The target was the flagellar protein FliS from Eubacteriales.

Target sequence: MNDYQKKYLEQSIMQMSQGELLVLTFDEAIKSLKKANLALEDKNYDIFEEALKKTTKIIRYLHNTLDMEQPISRDLARLYDFITFDLGLVQAGRERRQEELPKLVDILSDLRDGFLGASKIARDTHIPKEAKIVG

Starting nanobody, numbered sequentially along the chain: EVQLVESGGGLVQPGRSLTLSCAASGFDVEFHYIGWYRQAPGKQRELVAAILFDIIKYADSVKGRFTISRDNAKNSIYLQMNSLRPEDTALYYCAANFLGKPGLYWGQGTQVTVSS

A model of the two together, with the target as the first chain:
């Protein structure tokens, strides 16, 4: 292994790529929503509220990472605002709003899939390192 | 304000154990790629172990001897170092990787010296 190959390998294991980090963050929010839905079915309201709280924290984190100079960020910010608002309705309404949880899972899954696709395109086209895929 | 404060370093004999702690403030360790890195004299800084959600990475040289863990309630990560060897001697850093920010955010480091 030459010096360039060794340095590249060391850099690749020192940190997770922005695309990988983003996809895994969406996956964690989706897991938390599914956990909230199962907890609600079991009437385990402590787990339900903790899982919704975790989901809300992840969505706020994703919202705060948006680069508002990017064209898509206004649309994403509006979508994150909707998700946060709907999570609040589910928290207050519990079983009355339970059907919102699968819909929110679908929205987050579509976002994750969109970012996964964008991350692949950016890698394949050699887009500069400073290009942001955050959202 | 983001801060990472390492502790638990010291001088230990080969074969013994140490536990390093990293207390974080200004962000939640639960949602960030965060871990331990080390730099031995005359060498480049290298990853030791890192954690994000349920995903854990280890350097090959420490697998089976070191264990990273996270306590979300204390907003901290730990490195349990067993079967310490002289080549584990290094300055150990806590560092985190944030969405939308290039590079790692570093703590000040804690010295681990393994010597008889």
């Amino acid at each position: 292994m030459n010096d360039y190959q060794k340095k590249y390998l060391e850099q690749s294991i020192m940190q997770m790529s922005q695309g990988e980090l983003l996809v895994l963050t969406f996956d964690e929010a989706i897991k938390s929503l599914k956990k909230a839905n199962l907890a609600l079915e079991d009437k385990n309201y402590d787990i339900f509220e903790e899982a919704l709280k975790k989901t809300t924290k992840i969505i706020r984190y994703l919202h705060n990472t948006l680069d508002m100079e990017q064209p898509i960020s206004r649309d994403l910010a509006r979508l994150y605002d909707f998700i946060t608002f709907d999570l609040g309705l589910v928290q207050a309404g519990r079983e009355r709003r339970q059907e919102e949880l699968p819909k929110l899972v679908d929205i987050l899954s579509d976002l994750r899939d969109g970012f996964l696709g964008a991350s692949k395109i950016a890698r394949d086209t050699h887009i500069p390192k400073e290009a942001k895929i955050v959202g | 304000e983001v801060q990472l404060v390492e502790s638990g370093g010291g001088l230990v004999q080969p074969g013994r154990s140490l536990t390093l702690s990293c207390a974080a403030s200004g962000f939640d360790v639960e949602f960030h790629y965060i871990g331990w890195y080390r730099q031995a004299p005359g060498k480049q800084r290298e990853l030791v172990a890192a954690i994000l959600f349920d995903i854990i990475k280890y350097a090959d040289s420490v697998k089976g001897r070191f264990t990273i863990s996270r306590d979300n309630a204390k907003n901290s990560i730990y490195l349990q170092m067993n079967s310490l060897r002289p080549e584990d001697t290094a300055l150990y850093y806590c560092a985190a990787n944030f969405l939308g920010k290039p590079g790692l955010y570093w703590g000040q480091g804690t010295q681990v010296t393994v010597s008889s």

All structures and binding effects here were computed rather than measured, and may be mistaken.

The first mutant carried L99E, and its predicted standing was far below the starting design. In CDR3, binder Leu99 had packed against target Leu21, Leu22, Tyr61 and Thr65. With glutamate there, no reliable pose emerged. Burying a charge in this largely nonpolar patch was probably costly.

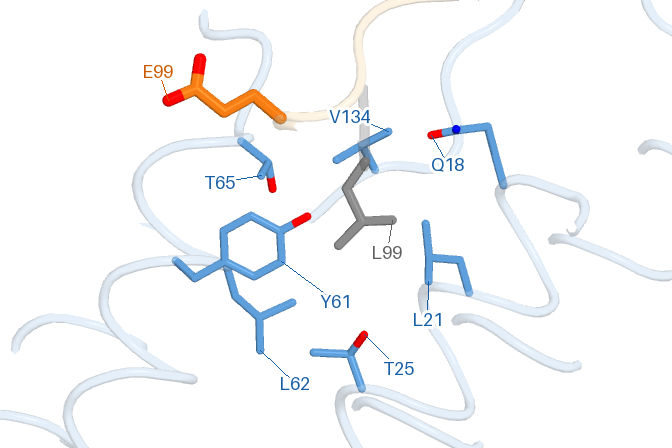
L99E laid onto the earlier pose, with the old side chain gray, the new one orange and target residues, including Leu21, Tyr61 and Thr65, blue. Here and below, any dashes link polar atoms that lie close in one sampled model; the text follows the consensus of the predictions, so the two can differ.

With F31E and L99E adopted together, the target was predicted to be held more weakly. Binder Phe31 in CDR1 had rested on target Lys57 and Ile58; in a shifted pose, Glu31 formed a salt bridge with target Arg60, while Glu99 lay against target Asn64. Binder Leu52 and Phe53 gained contact with target Tyr61, but binder Tyr33 lost target Gln15 and Met16. The new contacts apparently did not repay the lost packing.

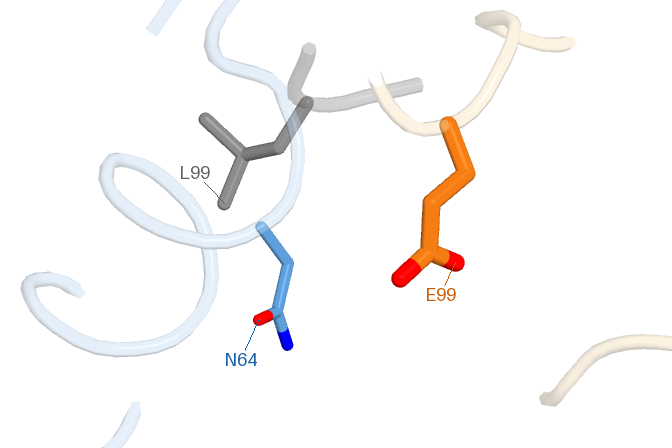
L99E beside target Asn64, with the old binder laid onto the new pose.

The L99F mutant's modelled grip was far looser than before. Phenylalanine kept the position hydrophobic, yet leucine's contacts gave way to no dependable pose. This suggested that the patch around target Leu21 and Tyr61 selected for shape as well as greasiness.

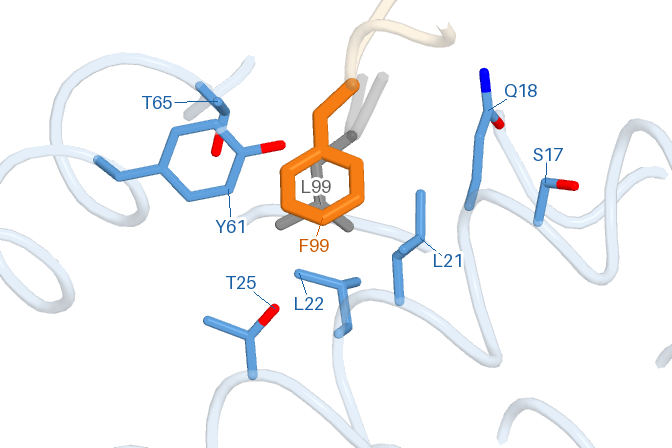
L99F among target Leu21, Leu22, Thr25 and Tyr61.

Replacement G100P left predicted binding far short of the running best. The backbone of binder Gly100 had hydrogen-bonded to target Gln18, and the mutant could not be placed with confidence. Proline lacks an amide hydrogen and restricts the backbone, either of which could have disrupted this part of CDR3.

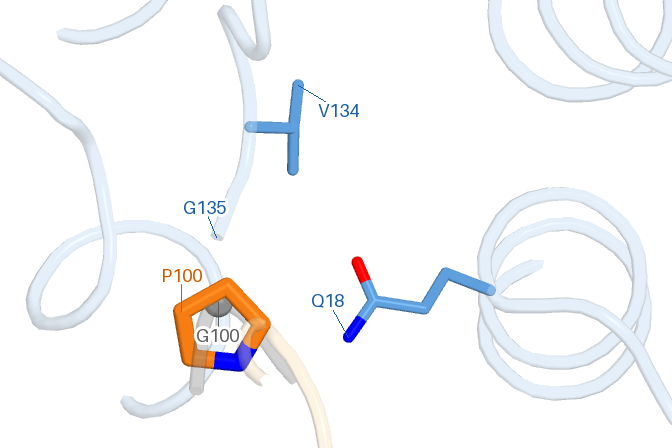
G100P near target Gln18, Val134 and Gly135.

With L99T in place, the target was expected to be held much more weakly, and no trustworthy pose was found. Threonine is shorter and more polar than leucine, so it probably could not span the surface from target Leu21 and Leu22 to Tyr61.

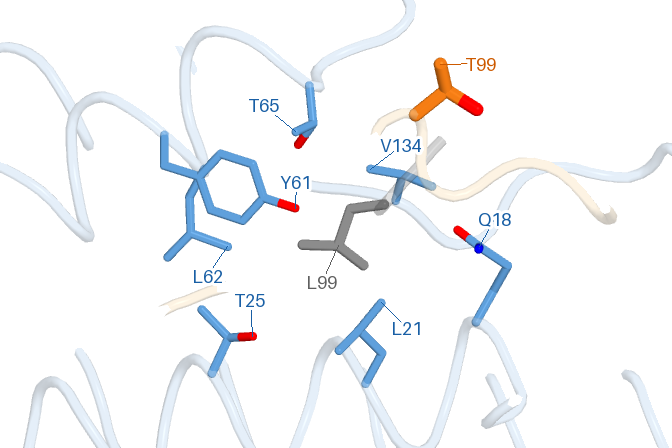
L99T laid onto the earlier pose, near target Leu21, Thr25 and Tyr61.

The L99W mutant's computed grip was also far looser. No settled arrangement replaced leucine's packing. The indole was plausibly too bulky for the space between the target's helices, in keeping with the phenylalanine result.

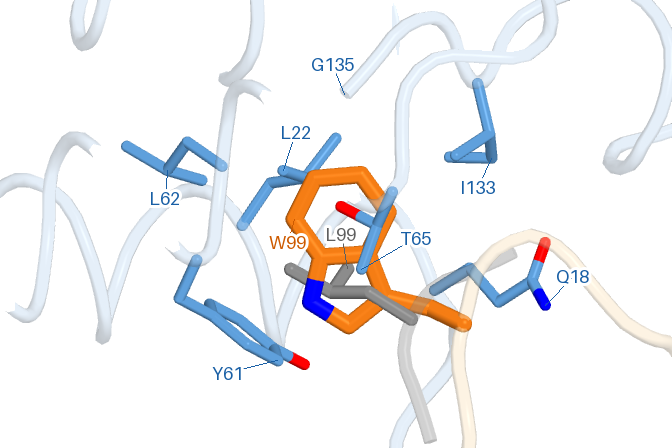
L99W among target Leu22, Tyr61, Leu62 and Thr65.

Replacement F98Y was predicted to underperform the running best. Binder residue 98 kept its backbone hydrogen bond to target Gln18, but the pose moved. Binder Asp54 gained a salt bridge to target Lys31, while binder Tyr33 and Ile55 came away from target Gln15 and Leu24, respectively. The cost of the added hydroxyl therefore seemed indirect.

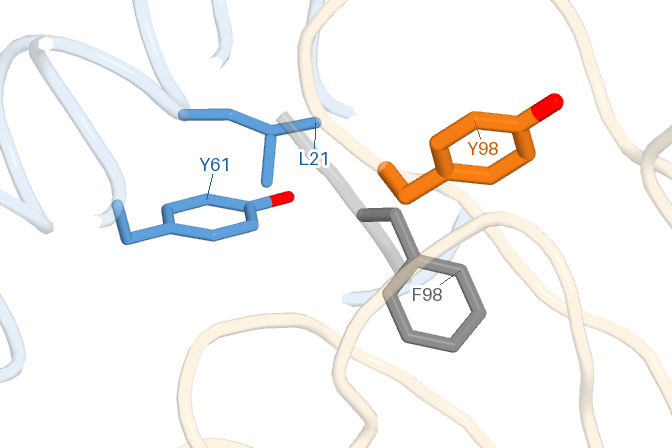
F98Y with target Leu21 and Tyr61.

With L52R adopted, the modelled hold on the target weakened. Binder Leu52 in CDR2 had lain against target Met16 and Leu24, whereas arginine hydrogen-bonded to target Thr25 in a shifted pose. Binder Tyr33 traded target Gln15 for Ile13, and binder Asn97 met target Met14. A long, charged side chain seemed a poor exchange for nonpolar packing here.

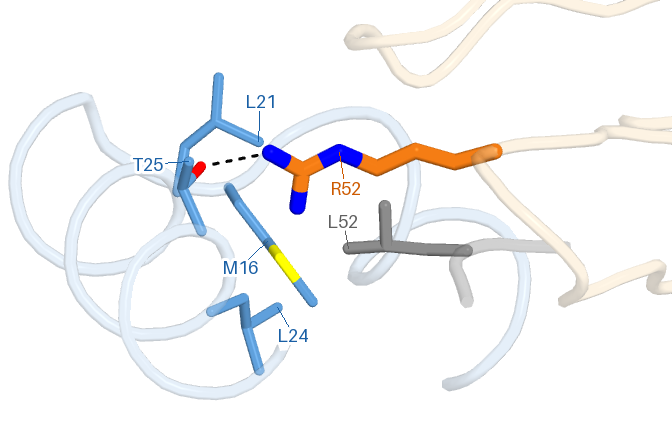
L52R among target Met16, Leu21, Leu24 and Thr25.

The L99K mutant's predicted grip was far looser than that of the running best, with no credible pose. Despite its long hydrocarbon stem, lysine did not stand in for leucine against target Leu21, Leu22 and Tyr61. The patch appeared to accept a positive charge no more readily than a negative one.

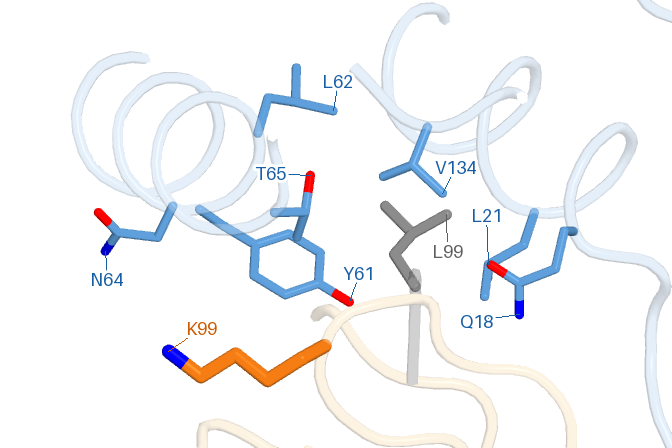
L99K laid onto the earlier pose, near target Leu21, Tyr61 and Asn64.

Replacement F31L far outperformed the running best in predicted binding and was carried forward. Where phenylalanine had touched target Lys57 and Ile58, leucine touched only Lys57, and binder Asp54 gained a salt bridge to target Lys31. The smaller side chain may have let the binder seat more comfortably against the helix. That bridge had also appeared with F98Y, so it did not by itself guarantee a gain.

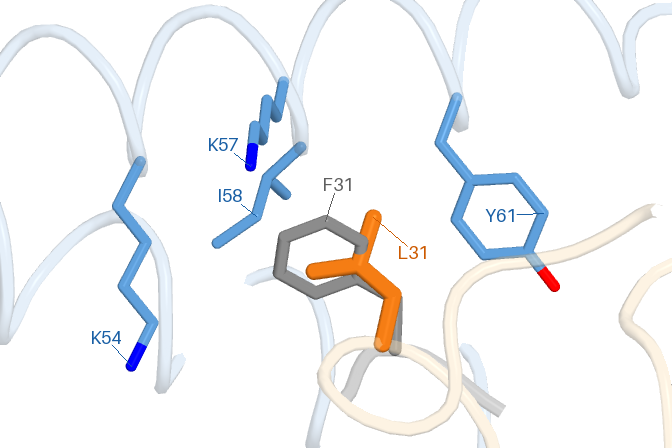
F31L beside target Lys54, Lys57, Ile58 and Tyr61.

With E30Q and L31W added, the target was predicted to be held far more weakly. Binder Glu30 had formed a salt bridge with target Lys57, but glutamine made no lasting contact. Binder Trp31 reached target Ile58 as well as Lys57, as phenylalanine had, and binder Arg45 left target Met14. The lost charge, the larger ring or both could have been responsible.

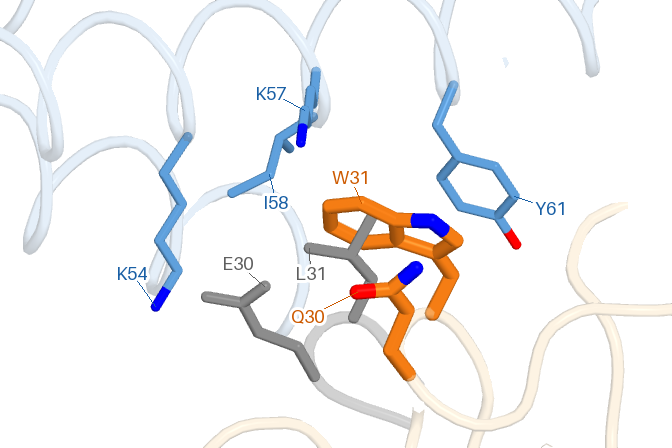
E30Q and L31W beside target Lys54, Lys57, Ile58 and Tyr61.

The K57Q mutant's computed grip was about as tight as before, and the replacement was not kept. The binder's own Lys57, in CDR2, had no stable partner on the target. Glutamine packed against target Met14, but binder Tyr37 and Arg45 lost their contacts with that residue, so gain and loss may have cancelled.

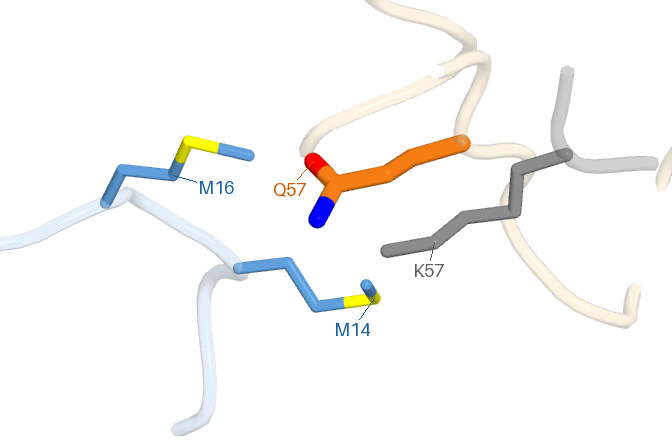
Binder replacement K57Q near target Met14 and Met16.

Replacement L99G stood far below the running best in predicted affinity. In that design, binder Leu99 nestled against target Leu21, Leu22, Thr25, Tyr61 and Thr65, with a backbone hydrogen bond to Tyr61. Glycine gave no reliable pose, probably because it left the patch uncovered and made the loop more flexible.

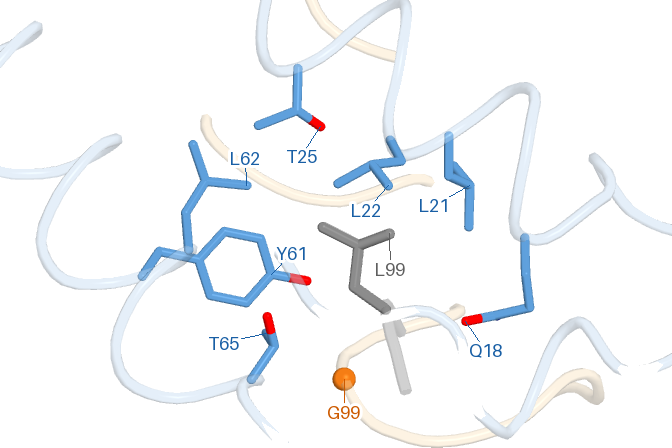
L99G laid onto the earlier pose, near target Leu21, Leu22, Tyr61 and Thr65.

With H32N and F98I adopted together, the target was expected to be held more tightly, and both joined F31L in the running best. Like histidine, binder Asn32 leaned on target Tyr61 and hydrogen-bonded to it, while binder Ile98 kept the backbone bond to target Gln18. The pose shifted, bringing binder Leu31 onto target Tyr61, Tyr33 onto target Ile13 and Pro102 onto target Gln18. Target Met14 lost its backbone bond to binder Tyr37 and its contact with Arg45, and binder Leu52 left target Met16. Smaller side chains may have allowed better seating, but neither replacement could be credited alone.

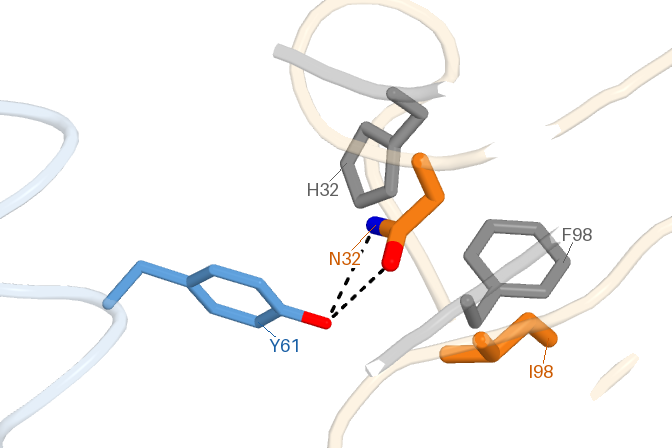
H32N and F98I with target Tyr61.

The Y33A mutant's modelled grip was tighter than before, and it became the running best. Binder Tyr33 had covered target Ile13, Met16 and Leu21; alanine retained only Ile13. In return, binder Leu52 gained packing with target Ile13, Phe53 with target Leu24 and Asn97 with target Met14. Removing the ring probably let the neighbouring loops close in.

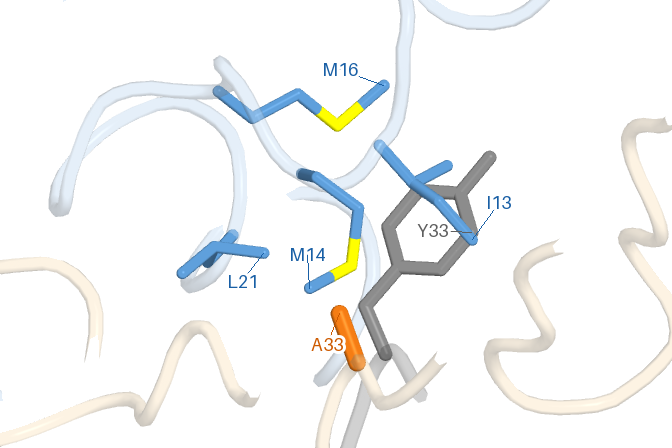
Y33A among target Ile13, Met14, Met16 and Leu21.

Replacement A96Y underperformed the running best in computed binding. Alanine and tyrosine alike only grazed target Met14. Elsewhere, target Ile13 lost its packing with binder Leu52 and its backbone hydrogen bond to binder Asn97. Those losses seemed to outweigh new contacts from binder Asp28, Leu52 and Ile55 to target Lys57, Met16 and Glu10, respectively.

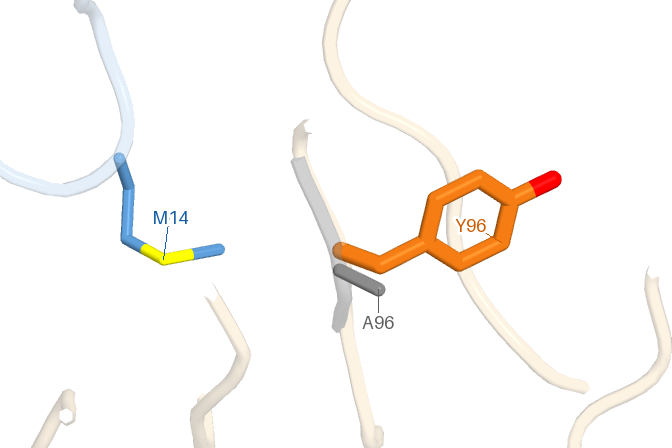
A96Y near target Met14.

With I34N in place, the target was predicted to be held about equally tightly, and the running best was unchanged. Both side chains at this CDR1 position merely brushed target Met14, which probably explained why the change in polarity mattered little.

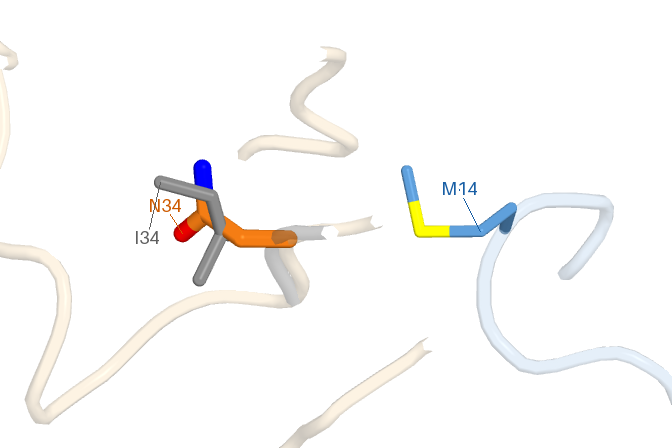
I34N near target Met14.

The D28I mutant's expected grip was neither clearly tighter nor looser, and it was not carried forward. Binder Asp28 had scarcely reached target Lys57, and isoleucine made similarly faint contact with target Tyr61. Neither charge nor hydrophobicity seemed to count for much at this edge.

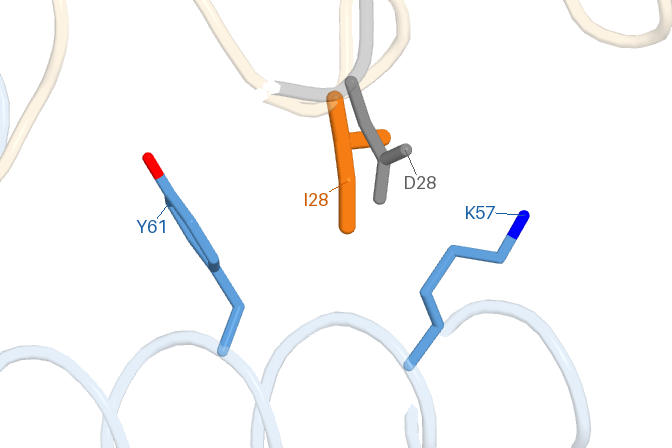
D28I near target Lys57 and Tyr61.

The best design overall carried F31L, H32N, Y33A and F98I. It was predicted to bind far better than the start, with a confidently modelled interface.

Final sequence: EVQLVESGGGLVQPGRSLTLSCAASGFDVELNAIGWYRQAPGKQRELVAAILFDIIKYADSVKGRFTISRDNAKNSIYLQMNSLRPEDTALYYCAANILGKPGLYWGQGTQVTVSS

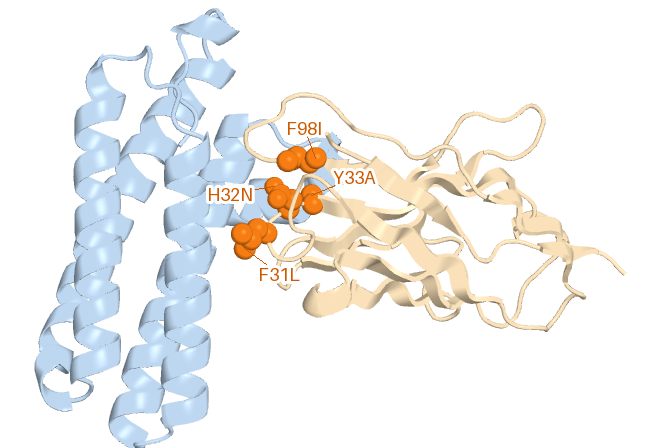
The whole final complex, with the target pale blue, the binder pale orange and the side chains that differ from the start as orange spheres.

Above all, the predictions favored leucine at binder position 99, set against target Leu21, Leu22, Thr25 and Tyr61. Around it, they favored glycine at 100, with the backbones of binder residues 98 and 100 bonded to target Gln18, and binder Asn97 bonded to the backbone of target Ile13, Met14 and Met16. In CDR1 they preferred compact side chains: Leu31 against target Lys57 and Tyr61, Ala33 against target Ile13, and Asn32, tested only alongside Ile98, against target Tyr61. Nonpolar binder Leu52, Phe53 and Ile55 supplied the CDR2 packing, while binder Glu30 and Asp54 paired with target Lys57 and Lys31, respectively.

The predictions disfavored charged, aromatic or smaller residues at binder position 99, proline at 100, arginine at 52, and tyrosine at 96 or 98. At binder positions 31 and 33, they favored trimming away an aromatic ring even at the cost of direct contacts.